Client: The target is a thioredoxin domain-containing protein from Candidatus Methanomassiliicoccus intestinalis, possibly just one domain of it: MSKNLEVGEPVPDFELPEASTDTIRLSDVYSSHTTVLAFYQSDFGMMCTVEFMKLTEMYPQFKDLGVQILGISTNSMFTHAGWKTRIMIPFPLLADFDASVTELYGVLEGDIGYLEGRSKRAIFVINKEGILVYKWVTDNPALEPDYDKILTVCKNMSD

The starting design is a 68-residue minibinder: SEEERIRRMLNIMKKYFRKAKEKGNKRYTRRIRNLLDDFIELVENGFEDEAYDEWEMFLKVVEKFEKQ

Predicted structure:
């Protein structure tokens, strides 16, 4: 399948383990909620922690809009459990341990040696029809997404 | 002791990482490295129960790749 998803296209569906050992299917989420997929390099990572603390701070605003956030990395669900506890993340983290979904979404890191096999930092916003409406991907692990832009995109999806 | 057990687990993981690198299997090497790094993070942050679960996952990965 194409590794380069474009705005206006349907996103590939997937089902991944969550930290509580249940699985979450993407289409079960976006059928009811505008969905923010947040791919990131690693649990406990410094910039990843900055990003996810910010998303946690903003999460009440996303919830007020009926938006769900799903974090995705190639860590196991056990590493997710530790990190969620440490920084009190209130939304699911999905374990893409074999990196198949990360590769499917075109965000697998292959150029930075210590991050090889991890996800690049990326944001995908998916509407209730399963269509990609916003995409941000960075090759620079020190860059953060535009959080205000993400929120604005999600506001535009609400009536 | 628990410290001795963790040290032994780390040494075993490091051994398999070196073996994976010598064999040149990039996918297997990547998985072992990620498991090792994640195990260290869990232990250093006080999540020993999760680290033991990570260790069990390491054993499954090794079993799968070494059977091939």
């Amino acid at each position: 399948m194409s590794k380069n998803l474009e705005v206006g296209e349907p996103v590939p569906d997937f089902e991944l383990p969550e930290a509580s050992t249940d699985t979450i299917r993407l289409s079960d989420v976006y059928s009811s909620h505008t969905t923010v997929l947040a791919f990131y390099q690693s649990d406990f990572g410094m910039m990843c922690t900055v990003e996810f603390m910010k998303l946690t701070e903003m999460y009440p605003q996303f919830k007020d809009l009926g938006v769900q956030i799903l974090g995705i990395s190639t860590n196991s669900m056990f590493t997710h459990a530790g990190w969620k506890t440490r920084i009190m993340i209130p939304f699911p983290l999905l374990a893409d341990f074999d990196a198949s979904v990360t590769e499917l979404y075109g965000v697998l890191e292959g150029d930075i040696g210590y991050l090889e096999g991890r996800s690049k930092r990326a944001i995908f916003v998916i509407n209730k029809e399963g269509i990609l409406v916003y995409k941000w991907v960075t090759d620079n692990p020190a860059l953060e997404p535009d959080y205000d832009k993400i929120l604005t995109v999600c506001k535009n999806m609400s009536d | 002791s628990e410290e001795e057990r963790i040290r032994r687990m780390l040494n075993i993981m490091k051994k398999y990482f070196r073996k994976a690198k010598e064999k040149g299997n990039k996918r297997y090497t990547r998985r072992i490295r990620n498991l090792l790094d994640d195990f260290i993070e869990l232990v250093e942050n006080g999540f020993e129960d999760e680290a033991y679960d990570e260790w069990e996952m390491f054993l499954k990965v090794v079993e799968k790749f070494e059977k091939q």

What is the site like?

Consultant: The target's helices contribute Phe78, Thr79, Ala81, Gly82, Thr85, Arg86, Gly113 and Tyr114. Its loops add Phe44, Thr74, Asn75, Ser76, Phe97, Asp98, Ala99, Glu116, Gly117 and Arg118. The binder faces them with its second and third helices and the loop between. Every structure and outcome here is computed, not measured. Each trial is compared with the baseline, the best design so far.

Client: What does E54D do, in the binder's third helix?

Consultant: It is predicted to be deleterious. Glu54 hydrogen-bonds to target Ser76 and Thr79, whereas aspartate only grazes them. It keeps the charge but, one carbon shorter, probably lacks the reach.

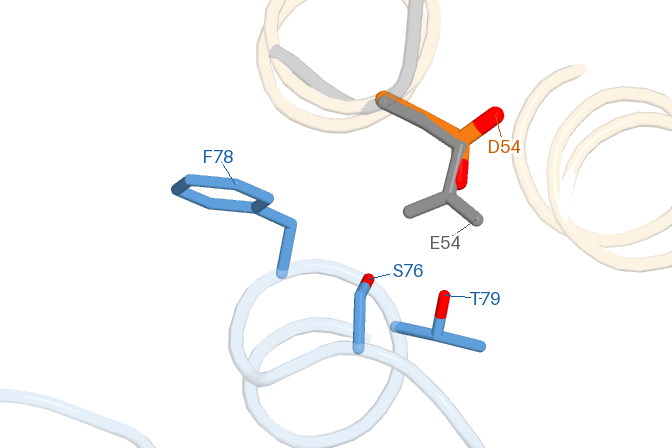
E54D beside target Ser76, Phe78 and Thr79, with the old side chain gray, the new one orange and target residues blue. Dashes in these pictures mark polar contacts in a single prediction; the text counts only contacts that most of the models share.

Client: And D38N, in the second helix?

Consultant: That is predicted to be beneficial, and becomes the baseline. Asparagine gives up the salt bridge to target Arg118 but still hydrogen-bonds to Asn75 and rests against Thr79. Binder Arg30 also gains hydrogen bonds to the target backbone at Phe97 and Gly117. A neutral amide may be easier to bury here than a charge.

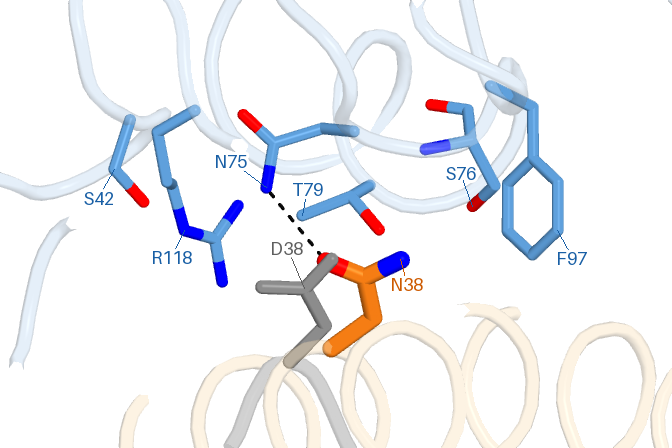
D38N with target Asn75, Ser76, Thr79 and Arg118.

Client: How does M57L fare?

Consultant: The prediction is strongly deleterious. Both side chains lie against target Phe78 and Phe97 from the third helix, so local contacts don't explain it. Farther off, binder Arg27 and Arg30 lose contact with target Asp98. Perhaps branched leucine seats the binder differently from flexible methionine.

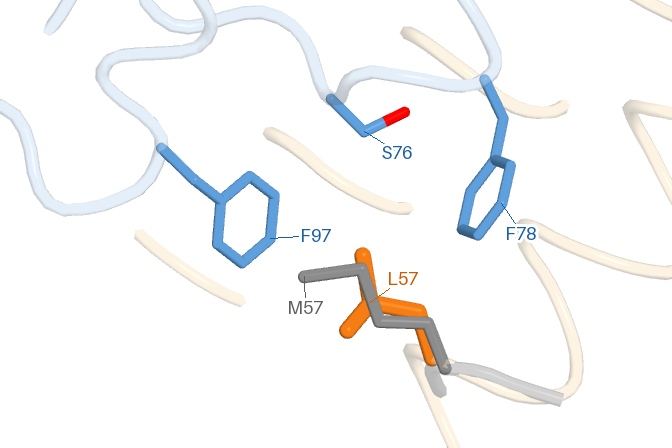
M57L with target Ser76, Phe78 and Phe97.

Client: What about R27K/N34D, both in the second helix?

Consultant: Together they are predicted to be strongly deleterious. Lys27 fails to keep arginine's salt bridge to target Asp98. Asp34 pairs with target Arg118 but loses asparagine's hydrogen bonds to the backbone of Thr74 and Phe97, plausibly because a carboxylate cannot donate them. Either change could be responsible.

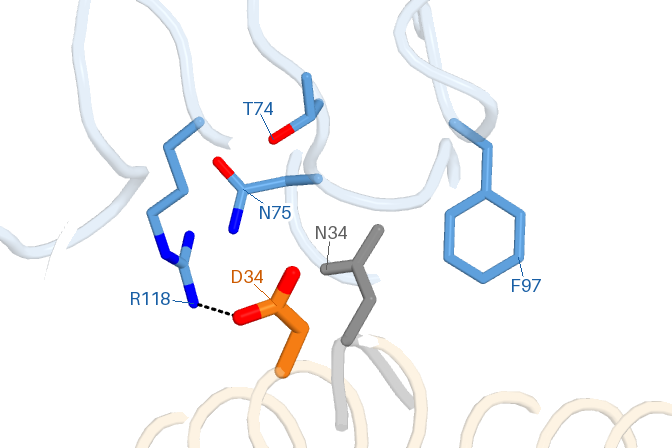
N34D with target Thr74, Asn75, Phe97 and Arg118.

Client: Suppose we make R30N, on the same helix.

Consultant: Expect a strongly deleterious effect. Arg30 reaches the target backbone at Phe97 and Gly117 and leans on Asp98, while asparagine merely brushes Glu116 and Gly117. Binder Arg27 and Arg31 lose their salt bridges to target Asp98 too, suggesting that the long side chain anchors this end.

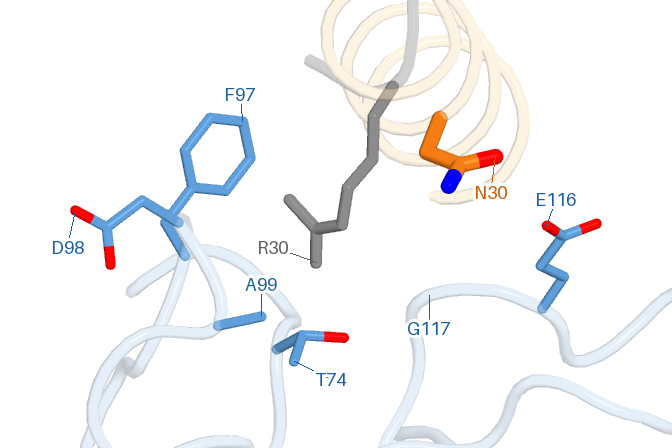
R30N with target Phe97, Asp98, Glu116 and Gly117.

Client: Does D53K matter?

Consultant: It is predicted to be neutral, so Asp53 stays. Either residue touches target Phe78 from the third helix, and charge seems unimportant for that contact.

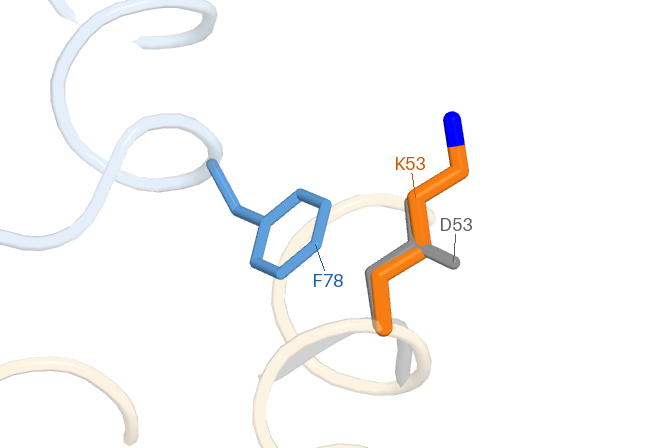
D53K beside target Phe78.

Client: What happens with E54N?

Consultant: It comes out as strongly deleterious in the prediction. Asparagine retains the hydrogen bond to target Ser76, but binder Arg30 lets go of target Phe97 and Asp98. As with aspartate, length may be the problem: a shorter side chain might make that bond only if the binder shifts.

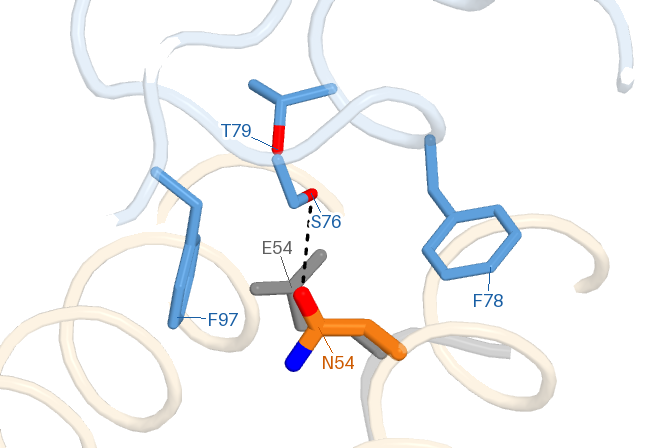
E54N with target Ser76, Phe78, Thr79 and Phe97.

Client: And L42F, in the second helix?

Consultant: This change is predicted to be strongly deleterious. Leu42 nestles against target Phe78 and Thr79; with phenylalanine, no reliable binding arrangement emerges. The ring is probably too bulky for the space.

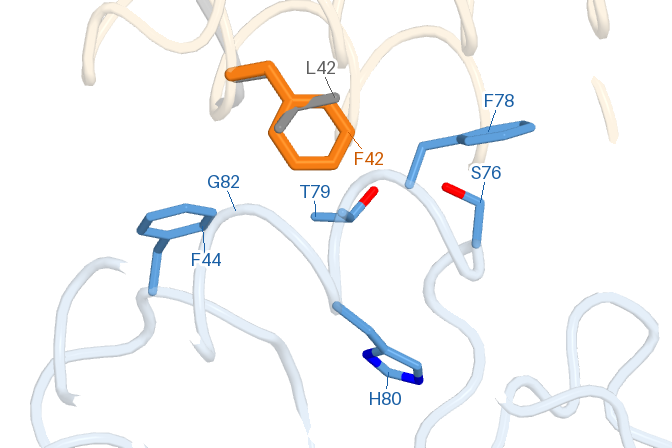
L42F overlaid on the earlier design's pose, near target Phe44, Phe78, Thr79 and Gly82.

Client: How about R30K/D53I?

Consultant: The pair is predicted to be strongly deleterious, and the binder's placement becomes uncertain. I suspect Lys30, since lysine cannot spread hydrogen bonds across the target backbone as arginine does, and binder position 53 tolerates at least one substitution. However, isoleucine is never tried alone there and could contribute.

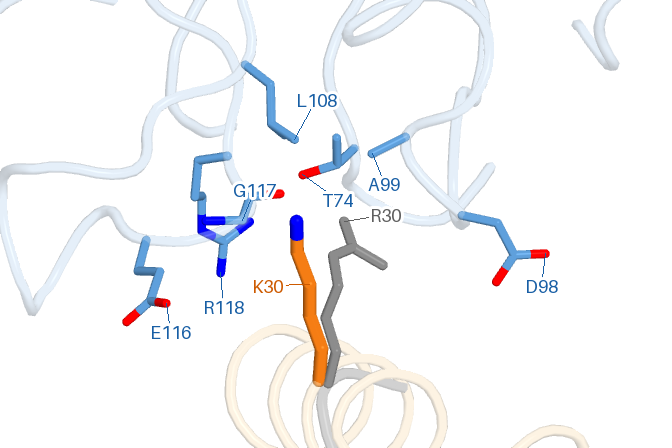
R30K overlaid on the earlier design's pose, near target Asp98, Glu116, Gly117 and Arg118.

Client: What does N38V do?

Consultant: The predicted effect is strongly deleterious, with no dependable model of the complex. Valine cannot replace the hydrogen bond from Asn38 to target Asn75, and its branched, nonpolar shape probably fits poorly among these polar groups.

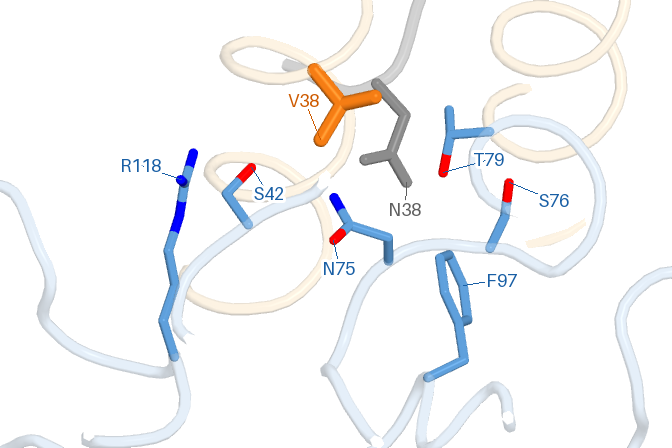
N38V with target Asn75, Ser76, Thr79 and Arg118.

Client: And next door, D37S?

Consultant: It is predicted to be strongly deleterious. Asp37 forms a salt bridge with target Arg118, which serine hardly reaches, and binder Arg30 loses its backbone hydrogen bonds as well. Position 37 appears to be a good place to balance the target's positive charge.

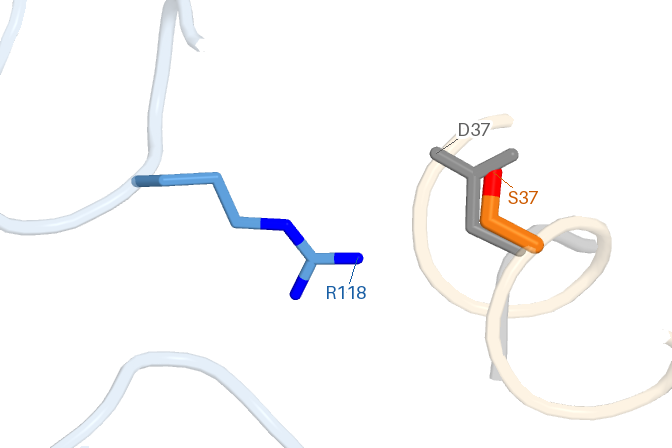
D37S beside target Arg118.

Client: What about F47L, in the binder's loop?

Consultant: The predictions make it strongly deleterious. Phe47 spans target Phe44, Gly82, Thr85 and Arg86, while leucine reaches only the first two. Glycine leaves an open patch on the target helix, which a broad, flat ring presumably covers better.

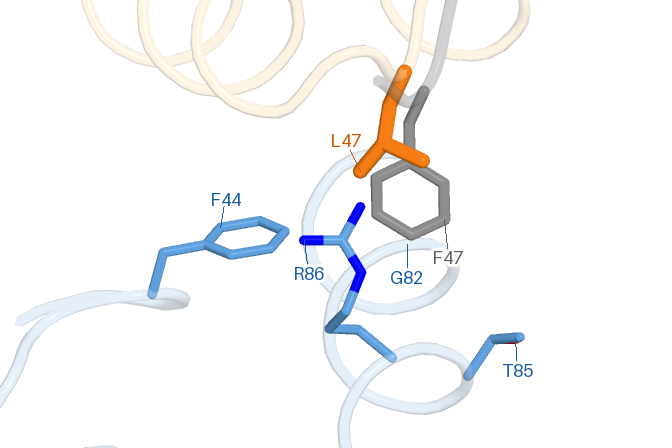
F47L with target Phe44, Gly82, Thr85 and Arg86.

Client: How does the E41A/E50L trial go?

Consultant: It is predicted to be beneficial, and both changes join D38N in the baseline. In the second helix, Ala41 gives up most of glutamate's contact with target Phe44. In the third, Leu50 keeps the contact with target Phe78 and adds Ala81. Removing two charges beside nonpolar surface may help, as may leucine's packing, but their shares cannot be separated.

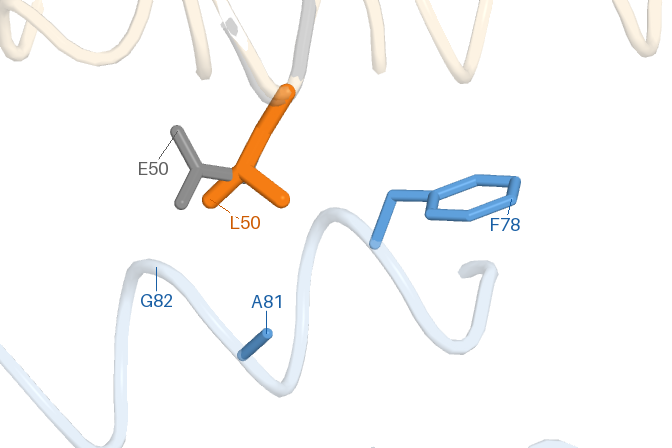
E50L with target Phe78, Ala81 and Gly82.

Client: What if we try L42T?

Consultant: That is predicted to be deleterious. Threonine still touches target Thr79, but both it and binder Leu50 lose contact with target Phe78. Considering phenylalanine too, this position seems to need a nonpolar side chain of about leucine's size.

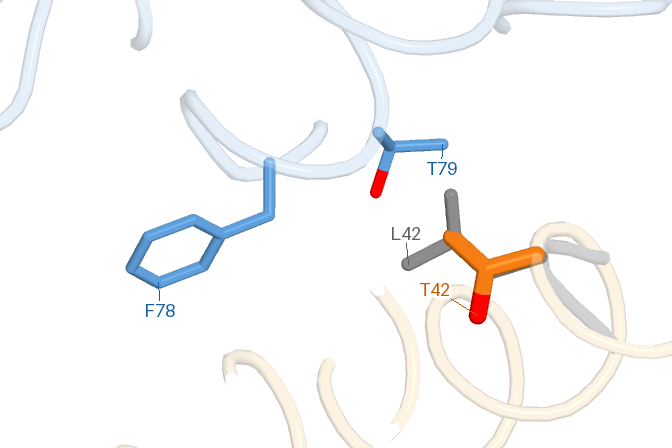
L42T with target Phe78 and Thr79.

Client: And N38S?

Consultant: A strongly deleterious result is predicted. In this baseline, Asn38 hydrogen-bonds to both target Asn75 and Thr79; serine keeps only the Asn75 bond. Binder Arg27 and Arg30 also come away from target Asp98. Of the residues tried here, asparagine seems best at combining reach and hydrogen bonding without charge.

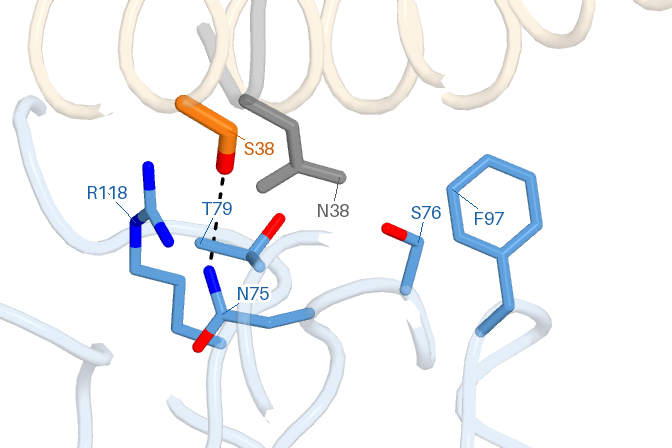
N38S with target Asn75, Ser76, Thr79 and Arg118.

Client: What does N11S do, in the first helix?

Consultant: The prediction is neutral, and Asn11 stays. Neither side chain makes lasting contact with the target. Binder Arg33 gains a hydrogen bond to the backbone of target Gly113, without evident benefit.

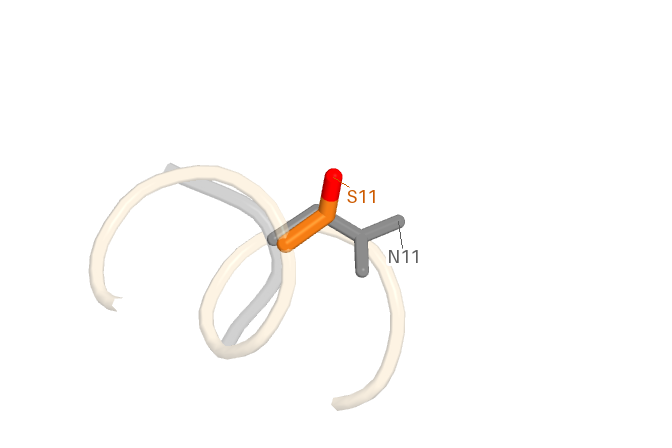
N11S, with no target residue near enough to draw.

Client: How about N45I, toward the end of the second helix?

Consultant: It is predicted to be strongly deleterious. Asn45 lies against target Phe44 and hydrogen-bonds to Arg86 through both its side chain and its backbone. Isoleucine preserves only the Phe44 contact, so packing alone apparently cannot replace those bonds.

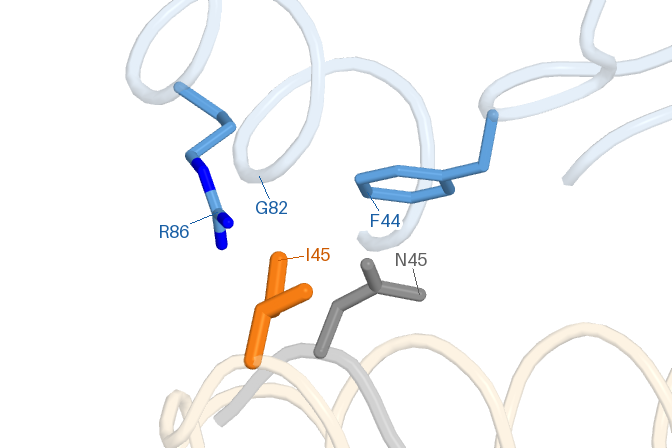
N45I with target Phe44, Gly82 and Arg86.

Client: And N45R/F47T?

Consultant: That combination is predicted to be strongly deleterious. Arg45 touches target Phe44 and Arg86 but loses the hydrogen bonds and brings two positive charges together. Thr47 keeps none of the ring's steady contacts. Both probably cost something, though this trial cannot apportion the loss.

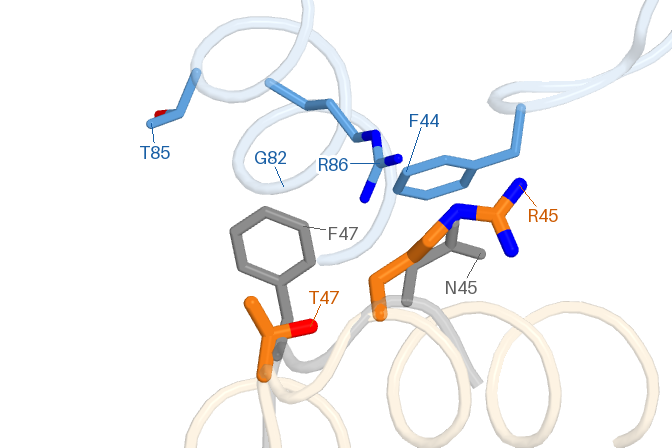
N45R/F47T with target Phe44, Gly82, Thr85 and Arg86.

Client: Which design is best overall?

Consultant: The one carrying D38N/E41A/E50L. It is predicted to be far better than the start, and its interface is modelled with confidence: SEEERIRRMLNIMKKYFRKAKEKGNKRYTRRIRNLLDNFIALVENGFEDLAYDEWEMFLKVVEKFEKQ

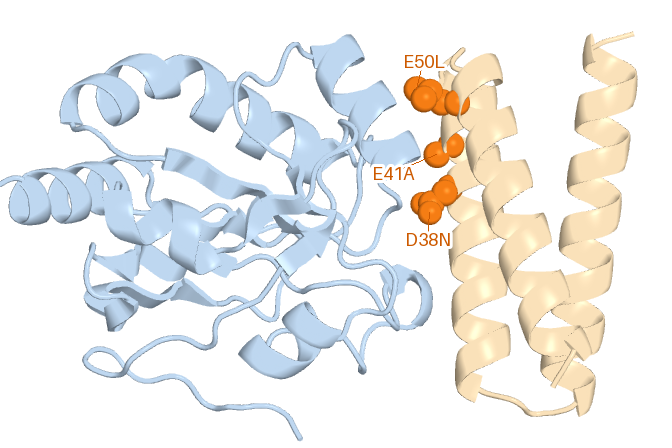
The whole final complex, with the target pale blue, the binder pale orange and side chains that differ from the start as orange spheres.

Client: So what does this target want from a binder?

Consultant: At one end, the predictions favor Arg30 reaching the target backbone at Phe97 and Gly117. Around it, binder Arg27 and Arg31 pair with target Asp98, and Asn34 bonds to the target backbone, though none of those three is tested alone. Many deleterious changes loosen this network, even from a distance.

In the middle, they favor neutral Asn38 between target Asn75 and Thr79, acidic Asp37 facing Arg118, and a full-length Glu54 reaching Ser76. For nonpolar packing, they favor binder Leu42 and Met57 against target Phe78, with Ala41 and Leu50 preferred as a pair over two glutamates. At the other end, they favor Asn45 bonding to target Arg86 and aromatic Phe47 covering Gly82.

Binder positions 11 and 53 each tolerate the one substitution tried alone. The predictions argue against shortening the side chains at binder positions 30, 47 and 54, making 42 bulkier or smaller and polar, branching 57, removing the charge at 37, or replacing the amides at 38 and 45.